User: The target is prefoldin subunit alpha from an unclassified Candidatus Bathyarchaeota: MSQEQERQLRRLVTEIRMMEGTVQMLEQRLQLLNATVAELRLAQGSLGDLRDVEPESNLLVPVGGGVFVNARLGDISKIVVGVGAGVSVEMGHEEAAGDIGERLQEMEKAQESVQEQLGQIYAQLETHQGMAERLSAEIQNAIQGAR

The starting 94-residue minibinder is: MSKVEKEKKAAEDFLDKLKELYDEFDDEAKGEYQGIKANYEMMKESKDEKLQRLYFAIIILTAKELVVAAAKINPNLGQEVDALYQELIAVYNQ

Folding the sequences together gives this model.
């Protein structure tokens, strides 16, 4: 009886530790997704605003290391879009906006999926922790009762 | 309320709070701060609302680089700048 309860508690503790590891992995993934979504929203908004900006408008362009260069806005009819694997593609403005919008929707769906998974595993973790606490108390009471 | 007016207010608040940390910055981080300030001044001087928003986007991108630069100096300083950065980008996403 006592050995069976101790074996059950050990299994439960192992499951809790596995769930905690999964939570940490999902939280890291969510942080990366949040950052990506923020960057895509910035790109989407900037492309929208760029459409109505006067030609030759002044920009202060960062070139790294806290250094900035004065520049003038050139031709905005073509946009260079990074498409992964170190490859960039030149597109028309409307096509670029659509591509960024589609990527944003995909990332937002991934974001929602990870949030749902976290919600489910938090609930499972809470349940398992409660079960472990009750089983630990039962084992403790059995020890004290034998005295 | 105008989106660009909220963004100008956010940029001003960001710069005011960063000013309190300025003496802890190295040359690179000070350069990022000055670039942000310069873009904010261009934002205030422009009458083109869409261009103002583009300057704000450049401020956000530069603020992200400032977080990295600050973290190289001191992890706690990086965390302080990151918190301010998160407030700034939240305004853009609203």
């Amino acid at each position: 009886m006592s050995q069976e309860q101790e074996r059950q508690l050990r299994r439960l503790v192992t499951e809790i530790r596995m769930m905690e590891g999964t939570v940490q992995m999902l939280e890291q993934r969510l942080q990366l997704l949040n950052a990506t979504v923020a960057e895509l929203r910035l790109a989407q908004g900037s492309l929208g605003d760029l459409r109505d900006v006067e030609p030759e408008s002044n920009l202060l362009v960062p070139v790294g290391g806290g250094v900035f260069v004065n520049a003038r806005l050139g031709d905005i009819s073509k946009i260079v879009v990074g498409v992964g694997a170190g490859v960039s593609v030149e597109m028309g403005h409307e096509e670029a906006a659509g591509d960024i919008g589609e990527r944003l929707q995909e990332m937002e769906k991934a974001q929602e999926s990870v949030q749902e998974q976290l919600g489910q595993i938090y609930a499972q973790l809470e349940t398992h922790q409660g079960m472990a606490e009750r089983l630990s108390a039962e084992i403790q009471n059995a020890i004290q009762g034998a005295r | 309320m105008s989106k660009v007016e909220k963004e100008k207010k956010a940029a001003e608040d960001f710069l005011d709070k960063l000013k309190e940390l300025y003496d802890e910055f190295d040359d690179e981080a000070k350069g990022e701060y000055q670039g942000i300030k310069a873009n904010y001044e261009m934002m205030k001087e422009s009458k083109d609302e869409k261009l103002q928003r583009l300057y704000f986007a450049i401020i956000i991108l530069t603020a992200k680089e400032l977080v990295v630069a600050a973290a190289k100096i001191n992890p706690n300083l990086g965390q302080e700048v990151d918190a301010l950065y998160q407030e700034l980008i939240a305004v853009y996403n609203q």

Where does it sit?

Reply: It covers a target helix bearing Leu42 and Asp49, strand residues including Leu60 and Phe68, and the loop at Gly65 and Gly66. All structures and binding outcomes here are computed, not measured.

User: Evaluate the first step, Asn39Met/Leu54Ile/Glu65Met in the binder.

Reply: It probably underperforms the starting design by far. In the original, Asn39 on helix 2 meets target Leu60, while on helix 3 Leu54 meets target Ser46 and Leu50 and Glu65 has no consistent partner. The variant cannot be placed reliably, leaving the cause unclear.

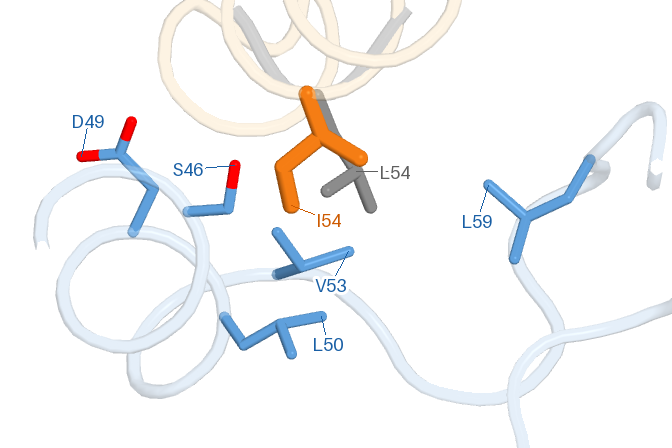
Leu54Ile, old side chain gray and new orange, with target Ser46, Asp49 and Leu50 in blue. The close-ups each come from a single predicted structure, whose polar contacts are dashed; the text goes by what most predictions agree on, which may be fewer bonds.

User: Is the Glu28Lys/Glu32Arg/Ala38Ile version a better binder?

Reply: No, it is predicted to be much poorer. These helix 2 substitutions leave no dependable binding mode. In the parent sequence, Glu28 touches target Gly65, Glu32 hydrogen-bonds to target Gly66's backbone, and Ala38 grazes target Leu60. Reversing both charges may disturb that hold on the loop.

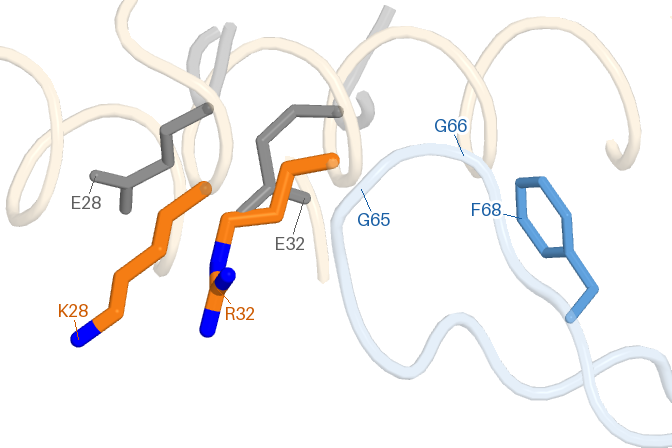
Glu28Lys/Glu32Arg with target Gly65, Gly66 and Phe68.

User: Gain, loss or no change from Lys50Ile/Tyr55Ser/Asn93Val?

Reply: A large predicted loss, with no clear placement. Isoleucine cannot keep Lys50's salt bridge to target Asp49. Serine likely falls short of target Leu59 and the Asn58 backbone, both reached by Tyr55. Asn93 starts with only marginal contact.

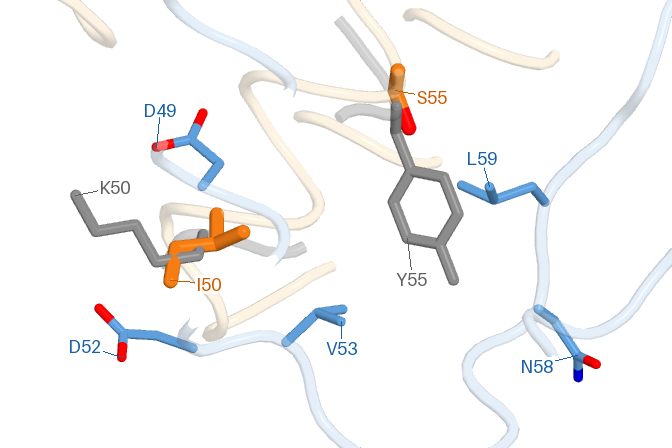
Lys50Ile/Tyr55Ser with target Asp49, Asp52, Asn58 and Leu59.

User: Would Gly31Leu/Ile89Asp/Tyr92His bind more weakly or more strongly?

Reply: More weakly, the prediction says. Leu31 rests against target Gly66, but on helix 4 Asp89 nearly loses isoleucine's contact with target Ala38. His92 still meets target Leu42, without tyrosine's hydrogen bond to its backbone. A charge may suit this nonpolar patch poorly.

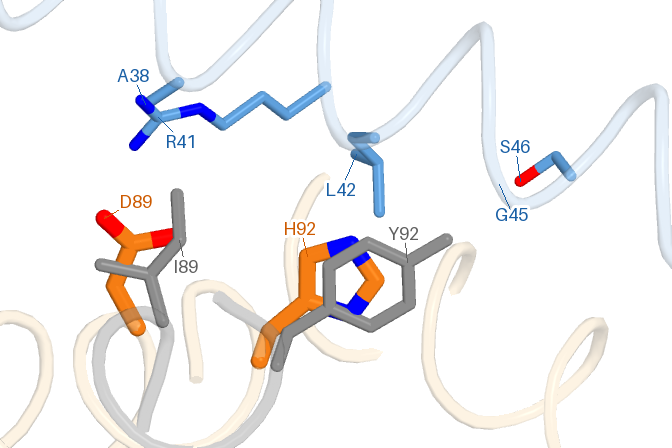
Ile89Asp/Tyr92His with target Ala38, Arg41 and Leu42.

User: If we make Gly31Met/Lys50Leu/Arg53Tyr, do we lose affinity?

Reply: Yes, predicted affinity falls sharply, and no trustworthy complex emerges. Lys50 and Arg53 both form salt bridges with target Asp49, which their neutral replacements cannot do. Methionine also adds bulk near target Gly66 and Phe68.

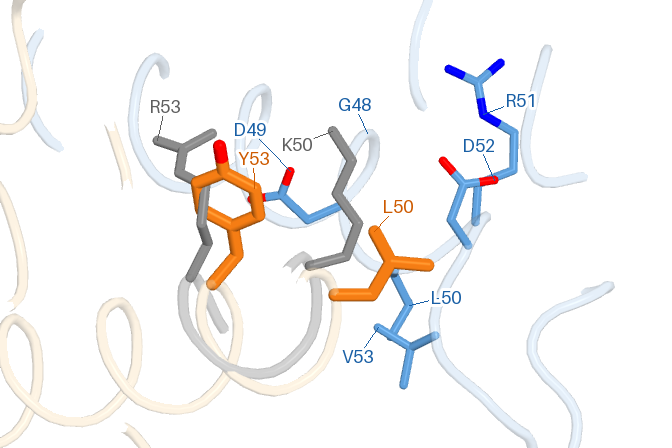
Lys50Leu/Arg53Tyr laid onto the earlier design's pose, with target Asp49 and Asp52.

User: If we swap in Glu28Lys/Ala38Val/Leu61Glu, does the binder hold on differently?

Reply: Yes, it is expected to lose much of its hold, and its position becomes uncertain. Leu61 on helix 3 lies against target Leu42, where burying glutamate is plausibly costly. The other substitutions, near target Gly65 and Leu60, may contribute.

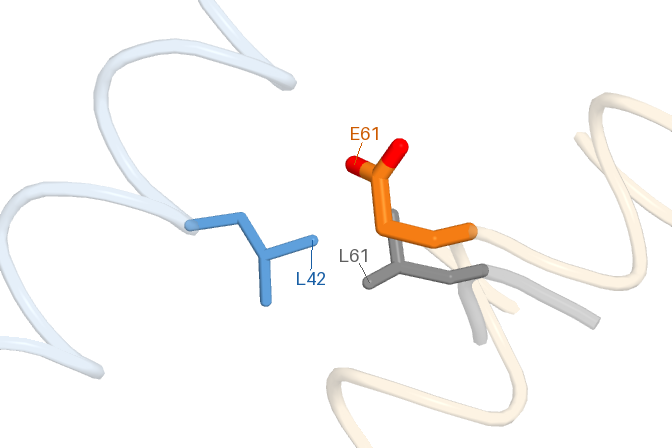
Leu61Glu with target Leu42.

User: Evaluate Lys50His/Leu54Ile/Phe56Tyr against the parent sequence.

Reply: It probably outperforms it by far, and becomes the new parent sequence. On helix 3, His50 trades lysine's salt bridge with target Asp49 for a hydrogen bond and still touches target Asp52. Ile54 keeps target Ser46 and Leu50 and adds Asp49. Position 56 has no regular partner either way. A closer fit around that aspartate may help, but Leu54Ile also appears in the unfavorable first step, so it guarantees nothing.

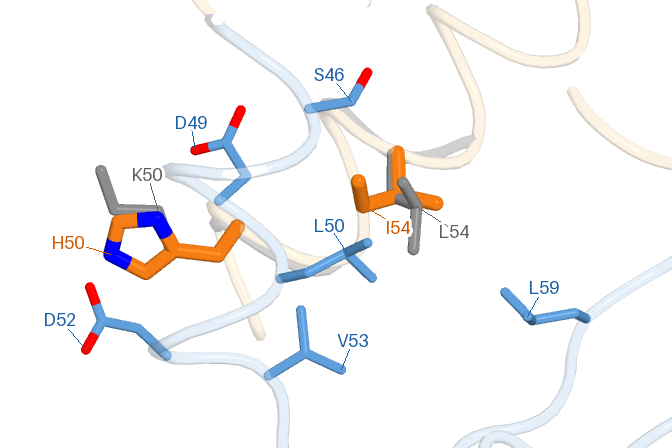
Lys50His/Leu54Ile with target Ser46, Asp49, Leu50 and Asp52.

User: Is Glu28Thr/Tyr55His/Glu80Gln a better binder?

Reply: No, it is modelled as on par, so the parent sequence stays. Thr28 still touches target Gly65, and position 80 remains without steady contact. His55 loses tyrosine's hydrogen bond to target Asn58's backbone, perhaps offset by a new one from binder Asp48 to target Glu54's backbone.

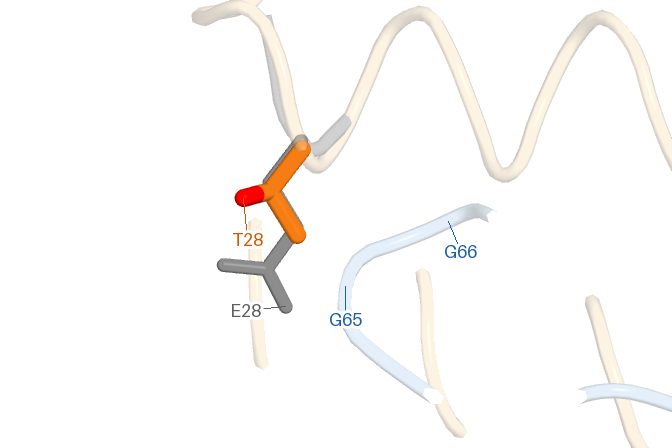
Glu28Thr with target Gly65 and Gly66.

User: Gain, loss or no change from His50Lys/Tyr92Lys/Asn93Ser?

Reply: A predicted loss. Lys50 regains the salt bridge to target Asp49 but lacks histidine's contact with target Asp52. Lys92 meets target Leu42, perhaps less snugly than a ring, and Ser93 gives up a faint contact with target Arg41.

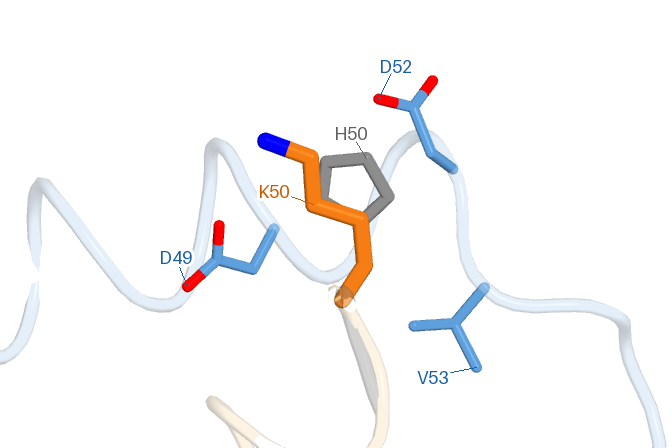
His50Lys with target Asp49, Asp52 and Val53.

User: Would Gly31His/Asn39Ile/Tyr92Met be weaker or stronger?

Reply: Far weaker, as computed, with no credible arrangement to inspect. It replaces the ring lying on target Leu42, alters a light contact with target Leu60, and may crowd target Gly66 and Phe68.

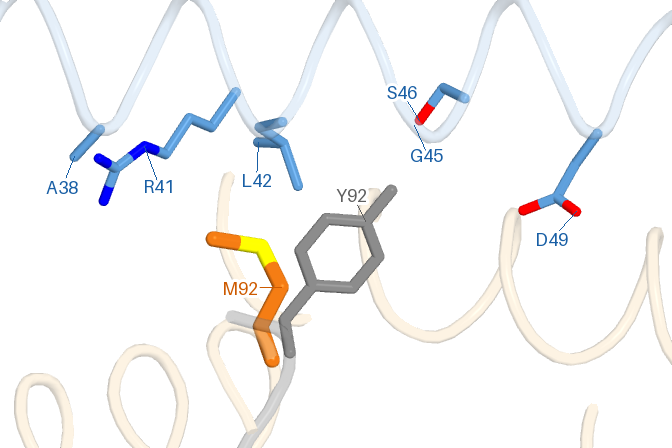
Tyr92Met with target Arg41, Leu42 and Gly45.

User: If we make Glu28Thr/Asp48Asn/Ile58Leu, do we lose affinity?

Reply: No, predicted affinity rises, and this becomes the parent sequence. In a binder loop, Asp48 only skims target Asp52, Val53 and Glu54, whereas Asn48 hydrogen-bonds to the backbone of that Asp52. Removing a negative charge beside acidic residues may help, though this step does not isolate it. Thr28 retains target Gly65, Leu58 grazes target Leu59, and binder Met42 loses target Asn58.

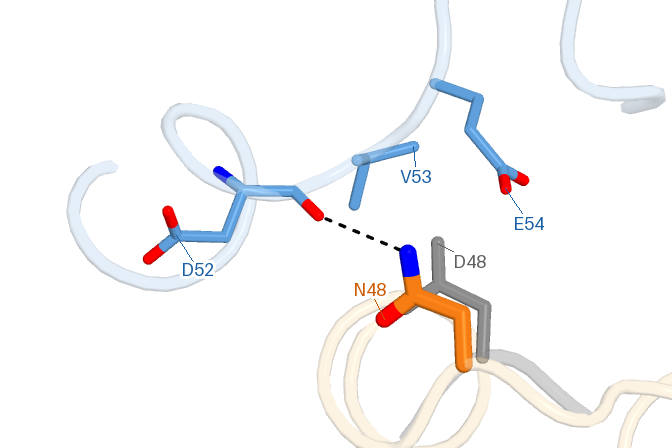
Asp48Asn with target Asp52, Val53 and Glu54.

User: Does swapping in Met42Tyr/Leu58Val/Tyr92Asn change the hold?

Reply: Yes, the modelled hold is much weaker, and the binder relocates. In the parent sequence, Met42 covers target Leu60 and Tyr92 covers target Leu42. Now Tyr42 meets target Arg17, Val58 meets target Leu9 and Val13, and Asn92 hydrogen-bonds to target Gln140. The move suggests a spoiled fit at the original site.

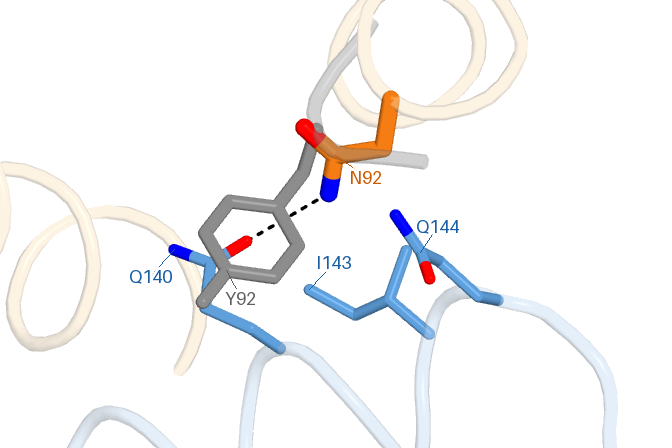
Tyr92Asn, the old binder laid onto the new pose, with target Gln140, Ile143 and Gln144.

User: Evaluate Ile54Met/Tyr92Arg/Asn93Leu.

Reply: It probably underperforms the parent sequence. Arg92 keeps target Leu42, and Leu93 gains packing against target Ala38, Arg41 and Leu42. However, Met54 lacks isoleucine's contact with target Leu50, and binder Ala57 and Leu61 leave target Leu42. Helix 3's losses seem to outweigh helix 4's gains.

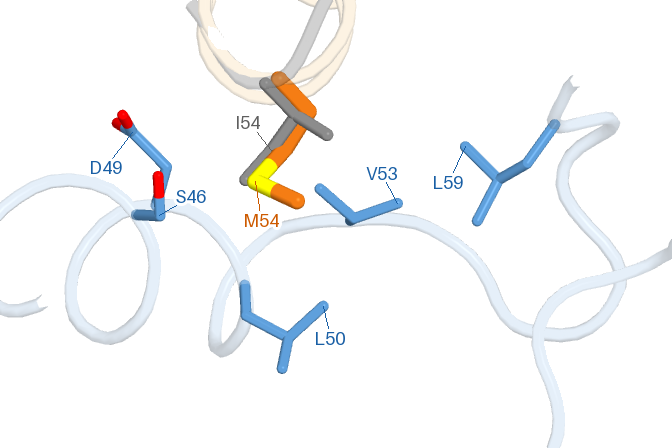
Ile54Met with target Ser46, Asp49 and Leu50.

User: Is Thr28Asn/Arg53Met/Ala57Ser a better binder?

Reply: No, it is predicted to be poorer. Asn28 adds a hydrogen bond to target Gly66's backbone, and Ser57 adds one to target Ser46. Met53 touches target Asp49 without arginine's salt bridge, a loss the new bonds may not repay.

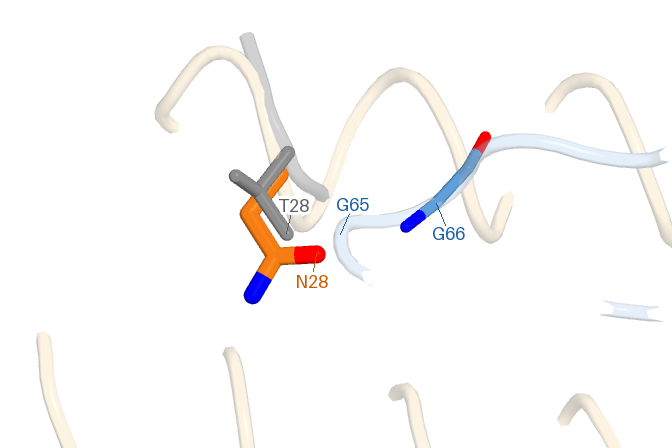
Thr28Asn with target Gly65 and Gly66.

User: Gain, loss or no change from Met42Ile/His50Asn/Lys64Gln?

Reply: A large computed loss, with the placement unresolved. Glutamine cannot form Lys64's salt bridge to target Glu39. The other substitutions may disrupt Met42's fit on target Leu60 and His50's hydrogen bond to target Asp49.

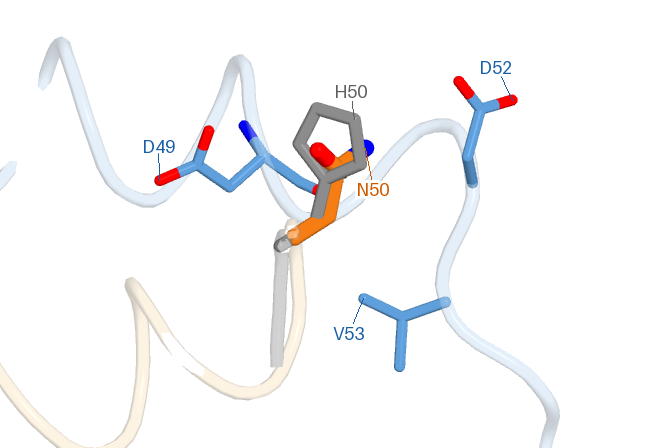
His50Asn with target Asp49, Asp52 and Val53.

User: Which design is best overall?

Reply: The one carrying Glu28Thr/Asp48Asn/Lys50His/Leu54Ile/Phe56Tyr/Ile58Leu, predicted to bind far better than the start, with a confidently modelled interface: MSKVEKEKKAAEDFLDKLKELYDEFDDTAKGEYQGIKANYEMMKESKNEHLQRIYYALIILTAKELVVAAAKINPNLGQEVDALYQELIAVYNQ

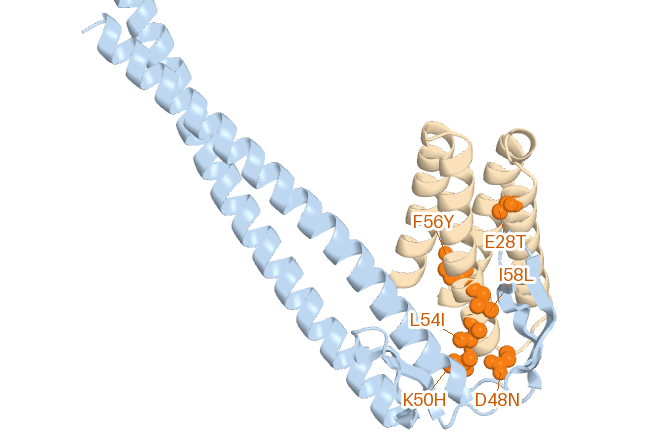
The final complex, target pale blue and binder pale orange, with side chains that differ from the start as orange spheres.

User: What does this target want from a binder?

Reply: The predictions favor nonpolar cover for target Leu42, supplied by binder Ala57, Ile60, Leu61 and Tyr92. Around target Asp49, they favor a hydrogen-bonding His50, a positive Arg53 and a branched Ile54. Binder Lys64 pairs with target Glu39, while Met42, Leu51 and Thr62 cover target Leu60, Val53 and Phe68, respectively. Binder Glu32, Tyr55 and a neutral Asn48 hydrogen-bond to the target's backbone.

Because the substitutions come in groups, individual preferences remain inferences. Still, the predictions disfavor variants that replace binder Tyr92 or Met42, enlarge Gly31, neutralize Arg53 or Lys64, put lysine at 28 or an aliphatic residue at 50, or bring acids into the nonpolar contacts at 61 and 89.